Interviewer: The target is a polyketide cyclase from Pseudomonadota: MPAHVAFAAMLIRRPVAEVFAAFTDPAITARFWFSDGSAALREPGQRAHWRWSWYGFESPVEVLEITPPTSLKLRWGAGDDAGIVSWRFTPRGDDAAFVEIEHAGFQGDADAVIRQLRDSTEGSAFVLAGAKAWLEQGVQLNLVPDRHPDAHVEVG

The starting binder is a nanobody, numbered sequentially along its chain: QVQLQESGGGLVQAGGSLRLSCAKSGRGSMTGVAGWFRQAPGKEREFVAAISLDLGLTNYADSVKGRFTILRDKGMNTAYLQMNSLEPEDTAVYYCAAAERIPGKLEGYDFWGQGTQVTVSS

Co-folded model of the target and the binder:
């Protein structure tokens, strides 16, 4: 049975080691993706917890495979319904990397799979665009929290 | 029209566990966001946990973190609330709720179940 895969890709004009670090060091990743992460990703079996505090959402992640600076594979979420997210980082000369993100393991019927593919593809594209802006220009675009401005949790 | 039905409530001793289930009416997988709320006698309904079924992301009230886990089955027909290390303060009617998009607050949930009673004895 063929698996459905959400896919996004982006050339980021920074050295591959720097681009890889942006996705494994939560101090950097939080500039364009989540609000905070509990640990840097370094080795297989390692677990971390990511939060999108503006939405009140969070997820556990587990490193399945990691080969600096070229690949990262994570289990995304808890339980038997967890998905698999994979990064490939391909150097393009000394000063750029082509980043590919795949998200697989979607569950449910065709309509549910289509919704998950759509949302993951959009999210991955925003993450890559935000990473490009931050790494190349030092600009934090806030694409992720601005996608659903009416879904922000209320403070007290 | 979506209708939600909770099950799995009951009486349990402190320290015990229960698993609540939430199923939607009709055929097809659950999508969007599923949430659990609870209401103790004389108190307002409060948030317990939510899962974005589309994104696989979760949210937990501080009072239940580490003890409760919201899950979905592989077929995405049912959302579950696994409740461990139950305390008498967890006694309440538990409601399943659903929304098409990520809600920021209680008013953003469009569909509600009838509730299931959970009673934790000391």
């Amino acid at each position: 049975m063929p698996a459905h895969v959400a896919f996004a890709a982006m050339l980021i004009r920074r050295p591959v080691a720097e681009v890889f670090a942006a996705f494994t060091d939560p101090a950097i990743t939080a500039r364009f993706w989540f609000s905070d992460g509990s640990a840097a990703l370094r080795e297989p079996g390692q677990r971390a917890h990511w939060r999108w505090s503006w939405y009140g959402f969070e997820s556990p992640v587990e490193v399945l495979e990691i080969t600096p600076p070229t690949s990262l594979k994570l289990r995304w979420g808890a339980g038997d319904d967890a998905g698999i997210v994979s990064w490939r980082f391909t150097p393009r000369g000394d000063d750029a990397a082509f980043v590919e993100i795949e998200h697989a393991g979607f569950q449910g019927d065709a309509d549910a799979v289509i919704r998950q593919l759509r949302d993951s593809t959009e999210g991955s594209a925003f993450v890559l665009a935000g990473a490009k802006a931050w790494l190349e220009q030092g600009v934090q675009l806030n694409l992720v929290p601005d996608r659903h401005p009416d879904a922000h949790v209320e403070v007290g | 029209q979506v209708q939600l039905q909770e099950s799995g409530g009951g009486l349990v001793q402190a320290g015990g566990s229960l698993r609540l289930s939430c199923a939607k009416s009709g055929r097809g997988s659950m999508t969007g966001v599923a949430g659990w709320f609870r209401q103790a006698p004389g108190k307002e309904r409060e948030f317990v946990a939510a899962i974005s079924l589309d994104l696989g992301l979760t949210n937990y009230a501080d009072s239940v973190k580490g003890r409760f886990t919201i899950l979905r089955d592989k077929g995405m027909n049912t959302a579950y609330l696994q409740m461990n290390s139950l305390e008498p303060e967890d006694t309440a009617v538990y409601y399943c709720a659903a929304a098409e998009r990520i809600p920021g607050k209680l008013e953003g949930y469009d569909f509600w179940g009838q509730g299931t009673q959970v009673t934790v004895s000391s």

Where does it sit?

Designer: Its CDR2 lies along the target's strand at G56, F57 and E58, near W52 and W76. CDR1 and CDR2 meet the target helix carrying A112, R115 and D119, while CDR3 reaches toward target A151. Every structure and binding effect here, however plausible, is only a prediction.

Interviewer: What about L55F with P103S?

Designer: In CDR2, the L55 backbone hydrogen-bonds to target W76; in CDR3, P103 grazes target A151. The pair is expected to hurt badly. No reliable pose emerges, so neither mutation can be singled out.

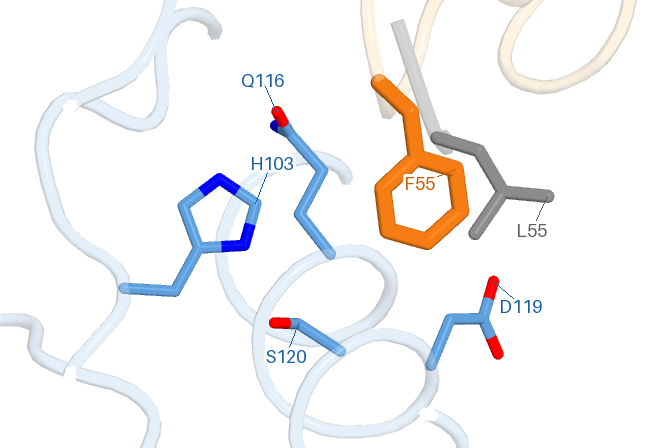
L55F near target H103, Q116, D119 and S120, with the old side chain gray, the new one orange and target residues blue. Each close-up shows one of several predicted models, with close polar atoms joined by dashes; a bond that most other predictions lack is treated as absent in the text.

Interviewer: And S29N with T31Y, in CDR1?

Designer: S29 lies against target G108 and hydrogen-bonds to D109, while T31 rests on target A112 and R115. These mutations are expected to hurt severely, leaving the placement uncertain. Larger side chains may crowd the helix.

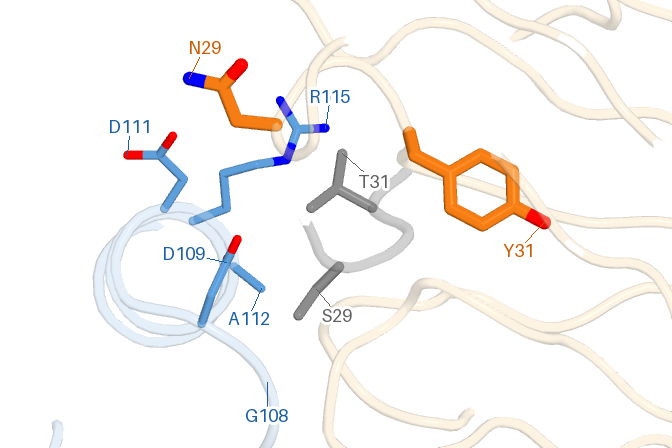
S29N and T31Y, overlaid on the parent's pose, near target D109, A112 and R115.

Interviewer: Suppose S29V comes with T58G?

Designer: Besides S29's bonds to target D109, this involves T58 in CDR2, which hydrogen-bonds to the backbone of target E58. Again the mutations are expected to hurt greatly, with no dependable pose. Valine lacks serine's hydroxyl, and glycine might loosen the backbone pairing.

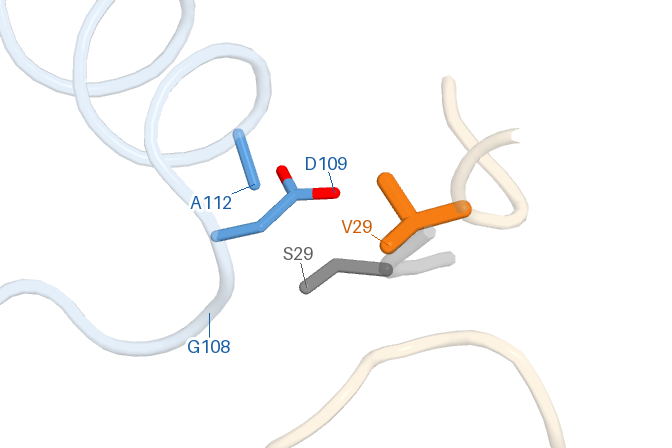
S29V beside target G108, D109 and A112.

Interviewer: What do D54L, L55Q and I102P do together?

Designer: D54 forms a salt bridge with target R115 but sits near the like-charged D119. L55 has its backbone bond to target W76, and I102 touches target F57 and A151. The combination is expected to help, and becomes the parent sequence.

L54 now lies against target R115, Q116 and D119. Q55 keeps the backbone bond and adds a hydrogen bond to target D119. P102 retains only target A151, but binder V33 and A50 gain contact with target F57, while S29 loses its bonds to target D109. Replacing repulsion near D119 with a hydrogen bond plausibly outweighs the lost salt bridge, though no mutation is isolated.

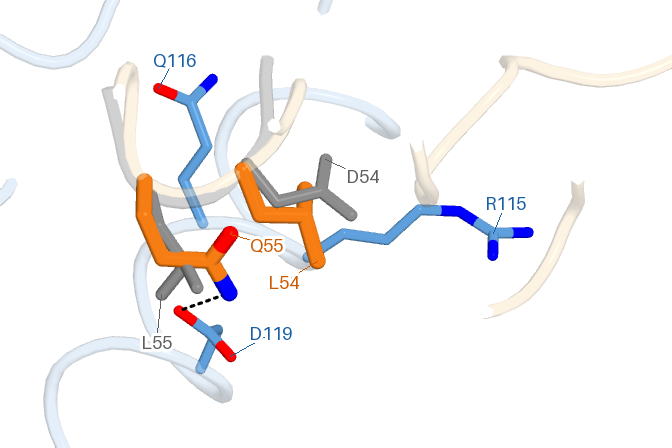
D54L and L55Q with target R115, Q116 and D119.

Interviewer: How does L57V with K105I fare?

Designer: Binder L57 nestles among target W52, F57 and W76, and K105 makes a salt bridge with target E154. This pair is expected to hurt a great deal. No convincing complex forms; valine may be too short for the aromatic cluster, and isoleucine cannot pair with an acid.

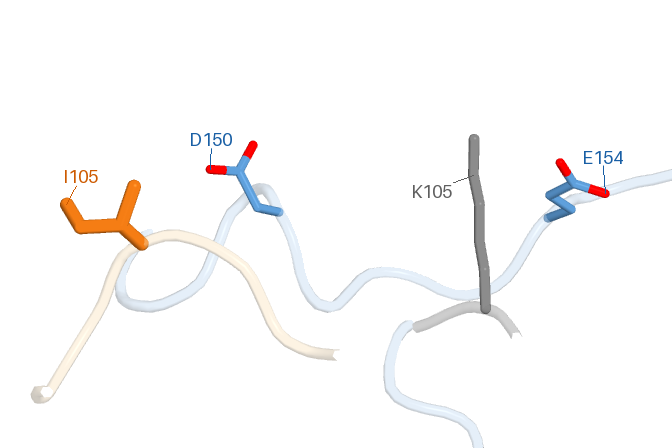
K105I, overlaid on the parent's pose, near target D150 and E154.

Interviewer: What about L54Y and T58N?

Designer: L54 covers target R115, Q116 and D119, and T58 pairs with the backbone of target E58. The mutations are expected to hurt heavily. Without a trustworthy pose, crowding of the helix by tyrosine is only a guess.

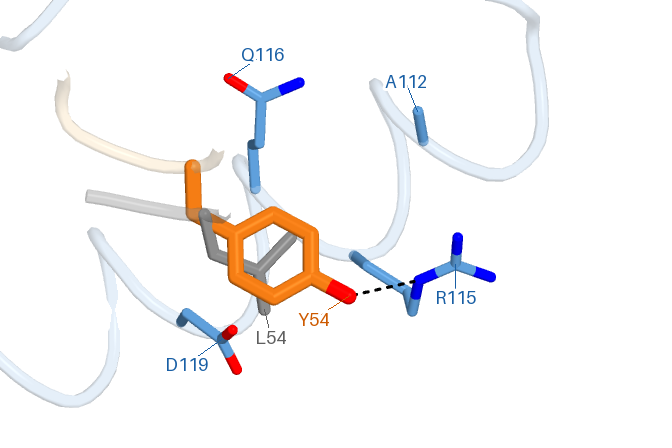
L54Y beside target A112, R115, Q116 and D119.

Interviewer: Take Q55F with P102I.

Designer: Q55 hydrogen-bonds to target W76 and D119, and P102 touches target A151. Together these are expected to hurt sharply. F55 contacts target W76, V85 and H103, and I102 regains target F57, but both hydrogen bonds at 55 vanish and L54 leaves target R115. Both mutants carrying F55 fare poorly, suggesting that added aromatic packing cannot replace polar anchoring here.

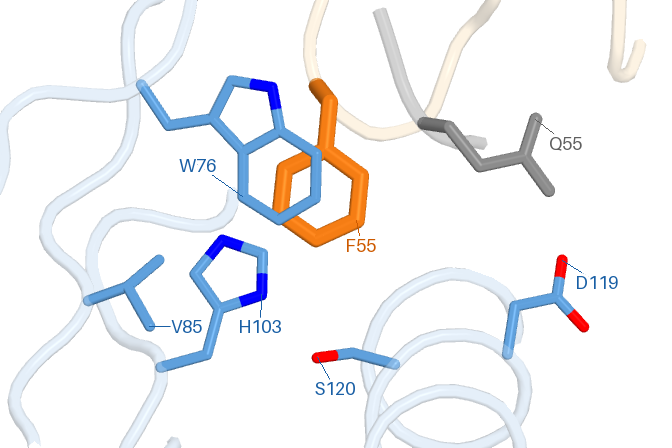
Q55F among target W76, V85, H103, D119 and S120.

Interviewer: And L54S with P102K?

Designer: L54 spans target R115, Q116 and D119, while P102 sits on target A151. Here too the mutations are expected to hurt badly. S54 hydrogen-bonds to target D119 but misses R115, and Q55 loses its own bond to D119. K102 reaches target F57 as V33 and A50 lose it. Serine may simply compete with Q55 while covering less of the helix.

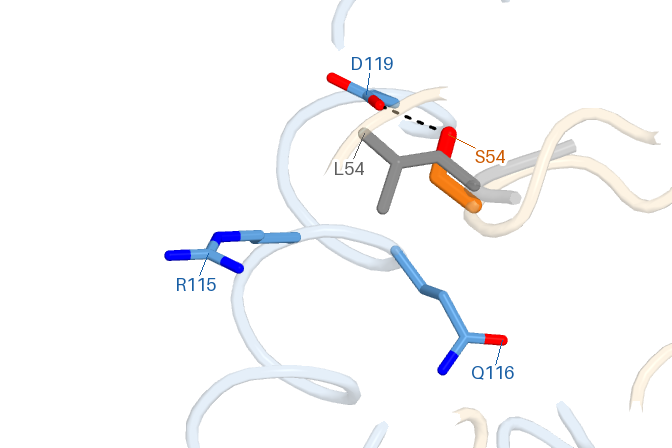
L54S beside target R115, Q116 and D119.

Interviewer: What happens with A50S and I51L, in CDR2?

Designer: A50 rests on target F57; I51 only brushes target F57 and D81. Though conservative, the pair is expected to hurt greatly. Both new residues merely graze F57, which binder S52 now contacts. Framework R72 loses a hydrogen bond to target D81, and P102 leaves target A151. Small changes here may shift the surrounding loops.

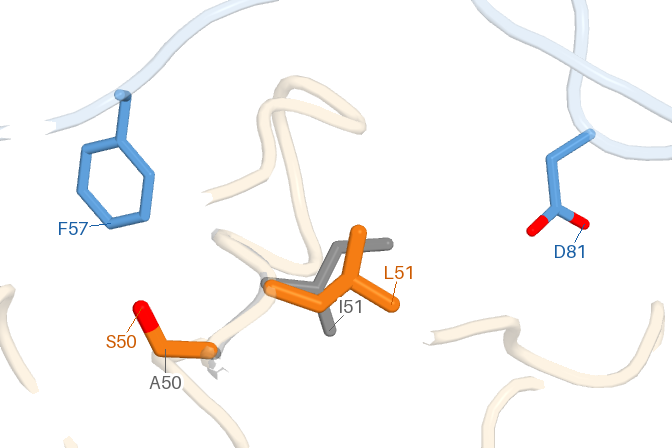
A50S and I51L near target F57 and D81.

Interviewer: Consider A50F, L57F and K105R.

Designer: A50 touches target F57, binder L57 sits against target W52, F57 and W76, and K105 pairs with target E154. The trio is expected to hurt severely, and no clear pose results. Two extra rings could overfill an already aromatic patch.

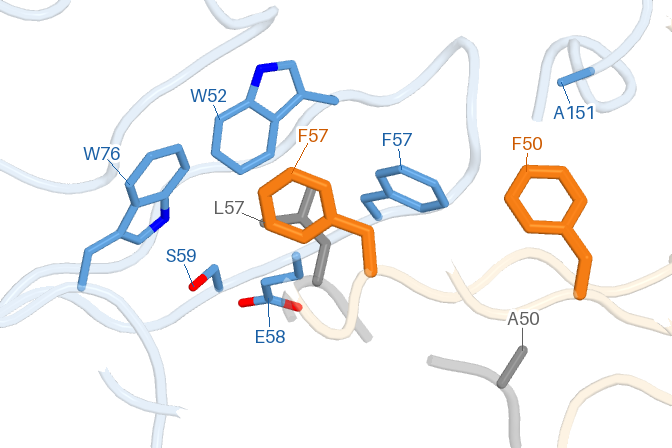
Binder L57F and A50F near target W52, F57 and W76.

Interviewer: How about S29T with L54H?

Designer: In this parent sequence, S29 only skims target D109, D111, A112 and R115, while L54 lies on target R115, Q116 and D119. The mutant is expected to hurt binding considerably, with its placement unresolved. Like tyrosine and serine, histidine may suit that surface less than leucine, though each comes with a second mutation.

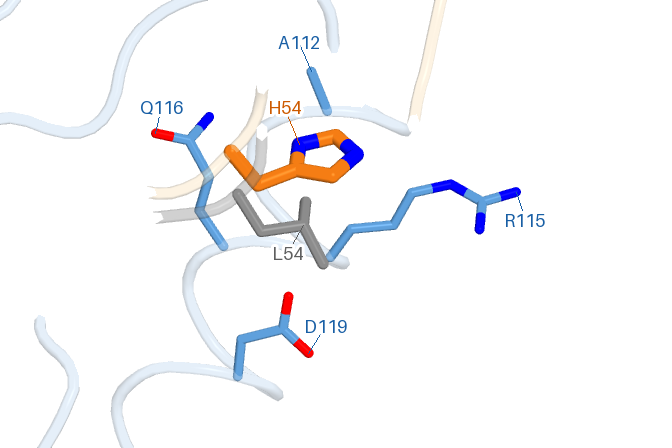
L54H beside target A112, R115, Q116 and D119.

Interviewer: What of L57M and N59L?

Designer: Binder L57 occupies the target's aromatic cluster. N59 contacts target G56 and F57 and hydrogen-bonds to the G56 backbone. These are expected to hurt a lot. M57 and L59 keep the same neighbors, but the G56 bond goes, as does one from R72 to target D81. Those losses do not clearly explain so large an effect.

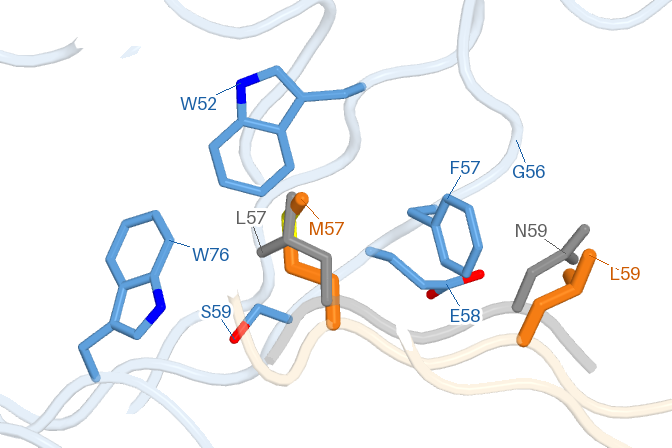
Binder L57M and N59L with target W52, G56, F57 and W76.

Interviewer: And I51F, P103L and G104N?

Designer: All three original residues make only glancing contact: I51 with target F57 and D81, P103 with target D150 and A151, and G104 with target D150 through E154. Still, the mutations are expected to hurt greatly. There is no credible pose, and the old contacts do not explain why.

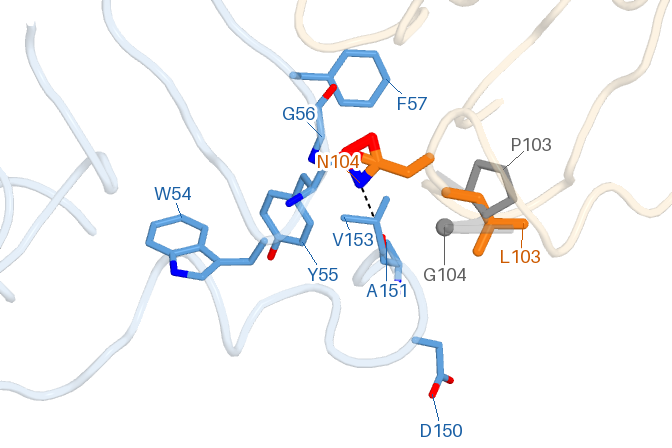
G104N and P103L near target Y55, F57, D150 and A151.

Interviewer: What does T58S with N59K do?

Designer: T58 pairs with the backbone of target E58, and N59 bonds to that of target G56. The pair is expected to make little difference, so the parent sequence stays. S58 preserves the pairing, and K59 still lies on target G56 and F57 without the hydrogen bond, which therefore seems dispensable. Binder A50 loses target F57, while L71 gains target A78.

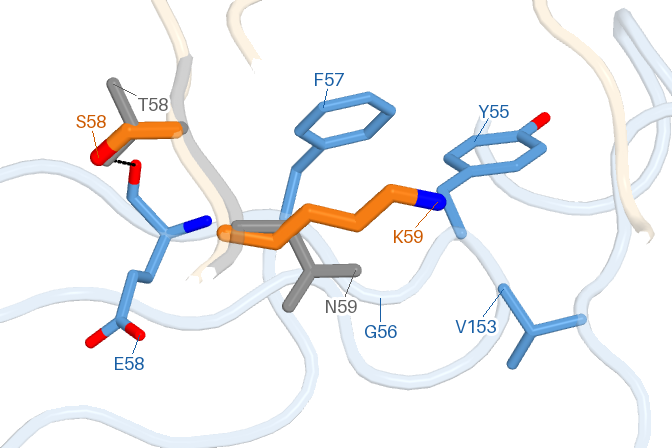
N59K and T58S near target G56, F57 and E58.

Interviewer: How about G104V with K105R?

Designer: G104 skims target D150 through E154, and K105 has its salt bridge to target E154. This pair is expected to help, and is carried into the parent sequence. V104 and binder L106 now both press on target F57. R105 rests on target A151 without the salt bridge, while P102 leaves A151 and framework M76 leaves target Q107. Extra nonpolar cover for F57 is a likely reason. K105R also appears in a much poorer mutant, so arginine alone cannot be credited.

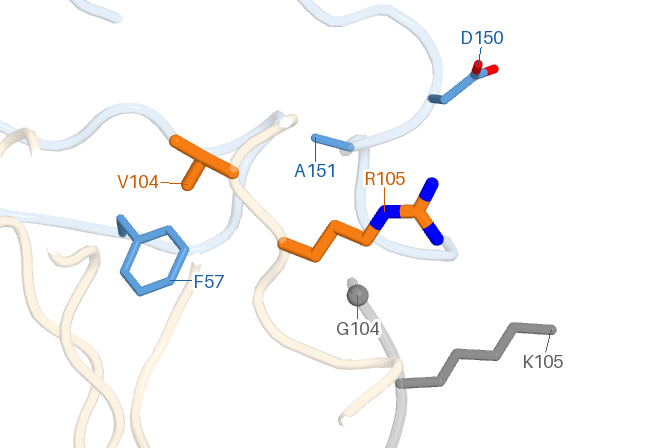
G104V and K105R near target F57, D150 and A151, with the old binder overlaid on the new pose.

Interviewer: And A34V with I51V?

Designer: A34, in CDR1, has no lasting target contact, and I51 brushes target F57 and D81. The mutations are expected to hurt badly. V34 still makes no steady contact, and V51 grazes F57. Binder R101 gains a salt bridge to target D150, but R105 loses target A151 and L106 loses target F57. Altered packing within the nanobody may displace CDR3.

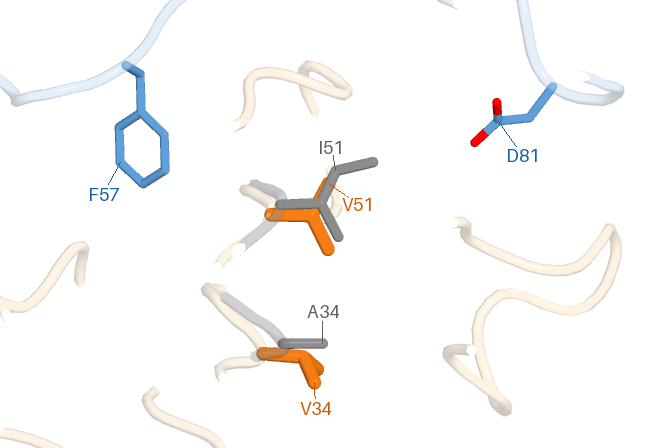
I51V and A34V, shown with target F57 and D81.

Interviewer: Which design comes out best overall?

Designer: The one carrying D54L, L55Q, I102P, G104V and K105R. It is predicted to bind far better than the start, with moderate confidence in its interface: QVQLQESGGGLVQAGGSLRLSCAKSGRGSMTGVAGWFRQAPGKEREFVAAISLLQGLTNYADSVKGRFTILRDKGMNTAYLQMNSLEPEDTAVYYCAAAERPPVRLEGYDFWGQGTQVTVSS

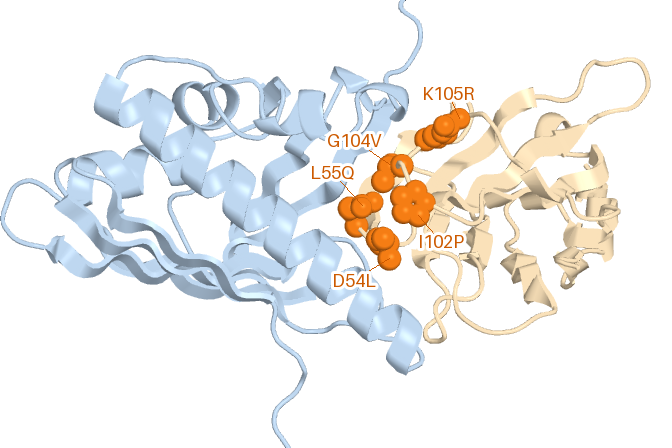
The final complex, target pale blue and binder pale orange, with side chains that differ from the start as orange spheres.

Interviewer: So what does this target want from a binder?

Designer: The predictions favor nonpolar side chains around target F57, supplied by V33, L57, V104 and L106, with L57 also touching target W52 and W76. Against the helix, they favor leucine at binder 54 and glutamine at 55, which hydrogen-bonds to target D119. Binder 58, as threonine or serine, pairs with the backbone of target E58, and framework R72 supplies a positive charge for target D81.

They disfavor an acid near target D119, aromatic rings at binder 54, 55 or 57, and changes at 50 and 51, even mild ones. Because every mutant combines mutations, these preferences are inferences, but well-fitted packing appears to matter more than keeping every salt bridge.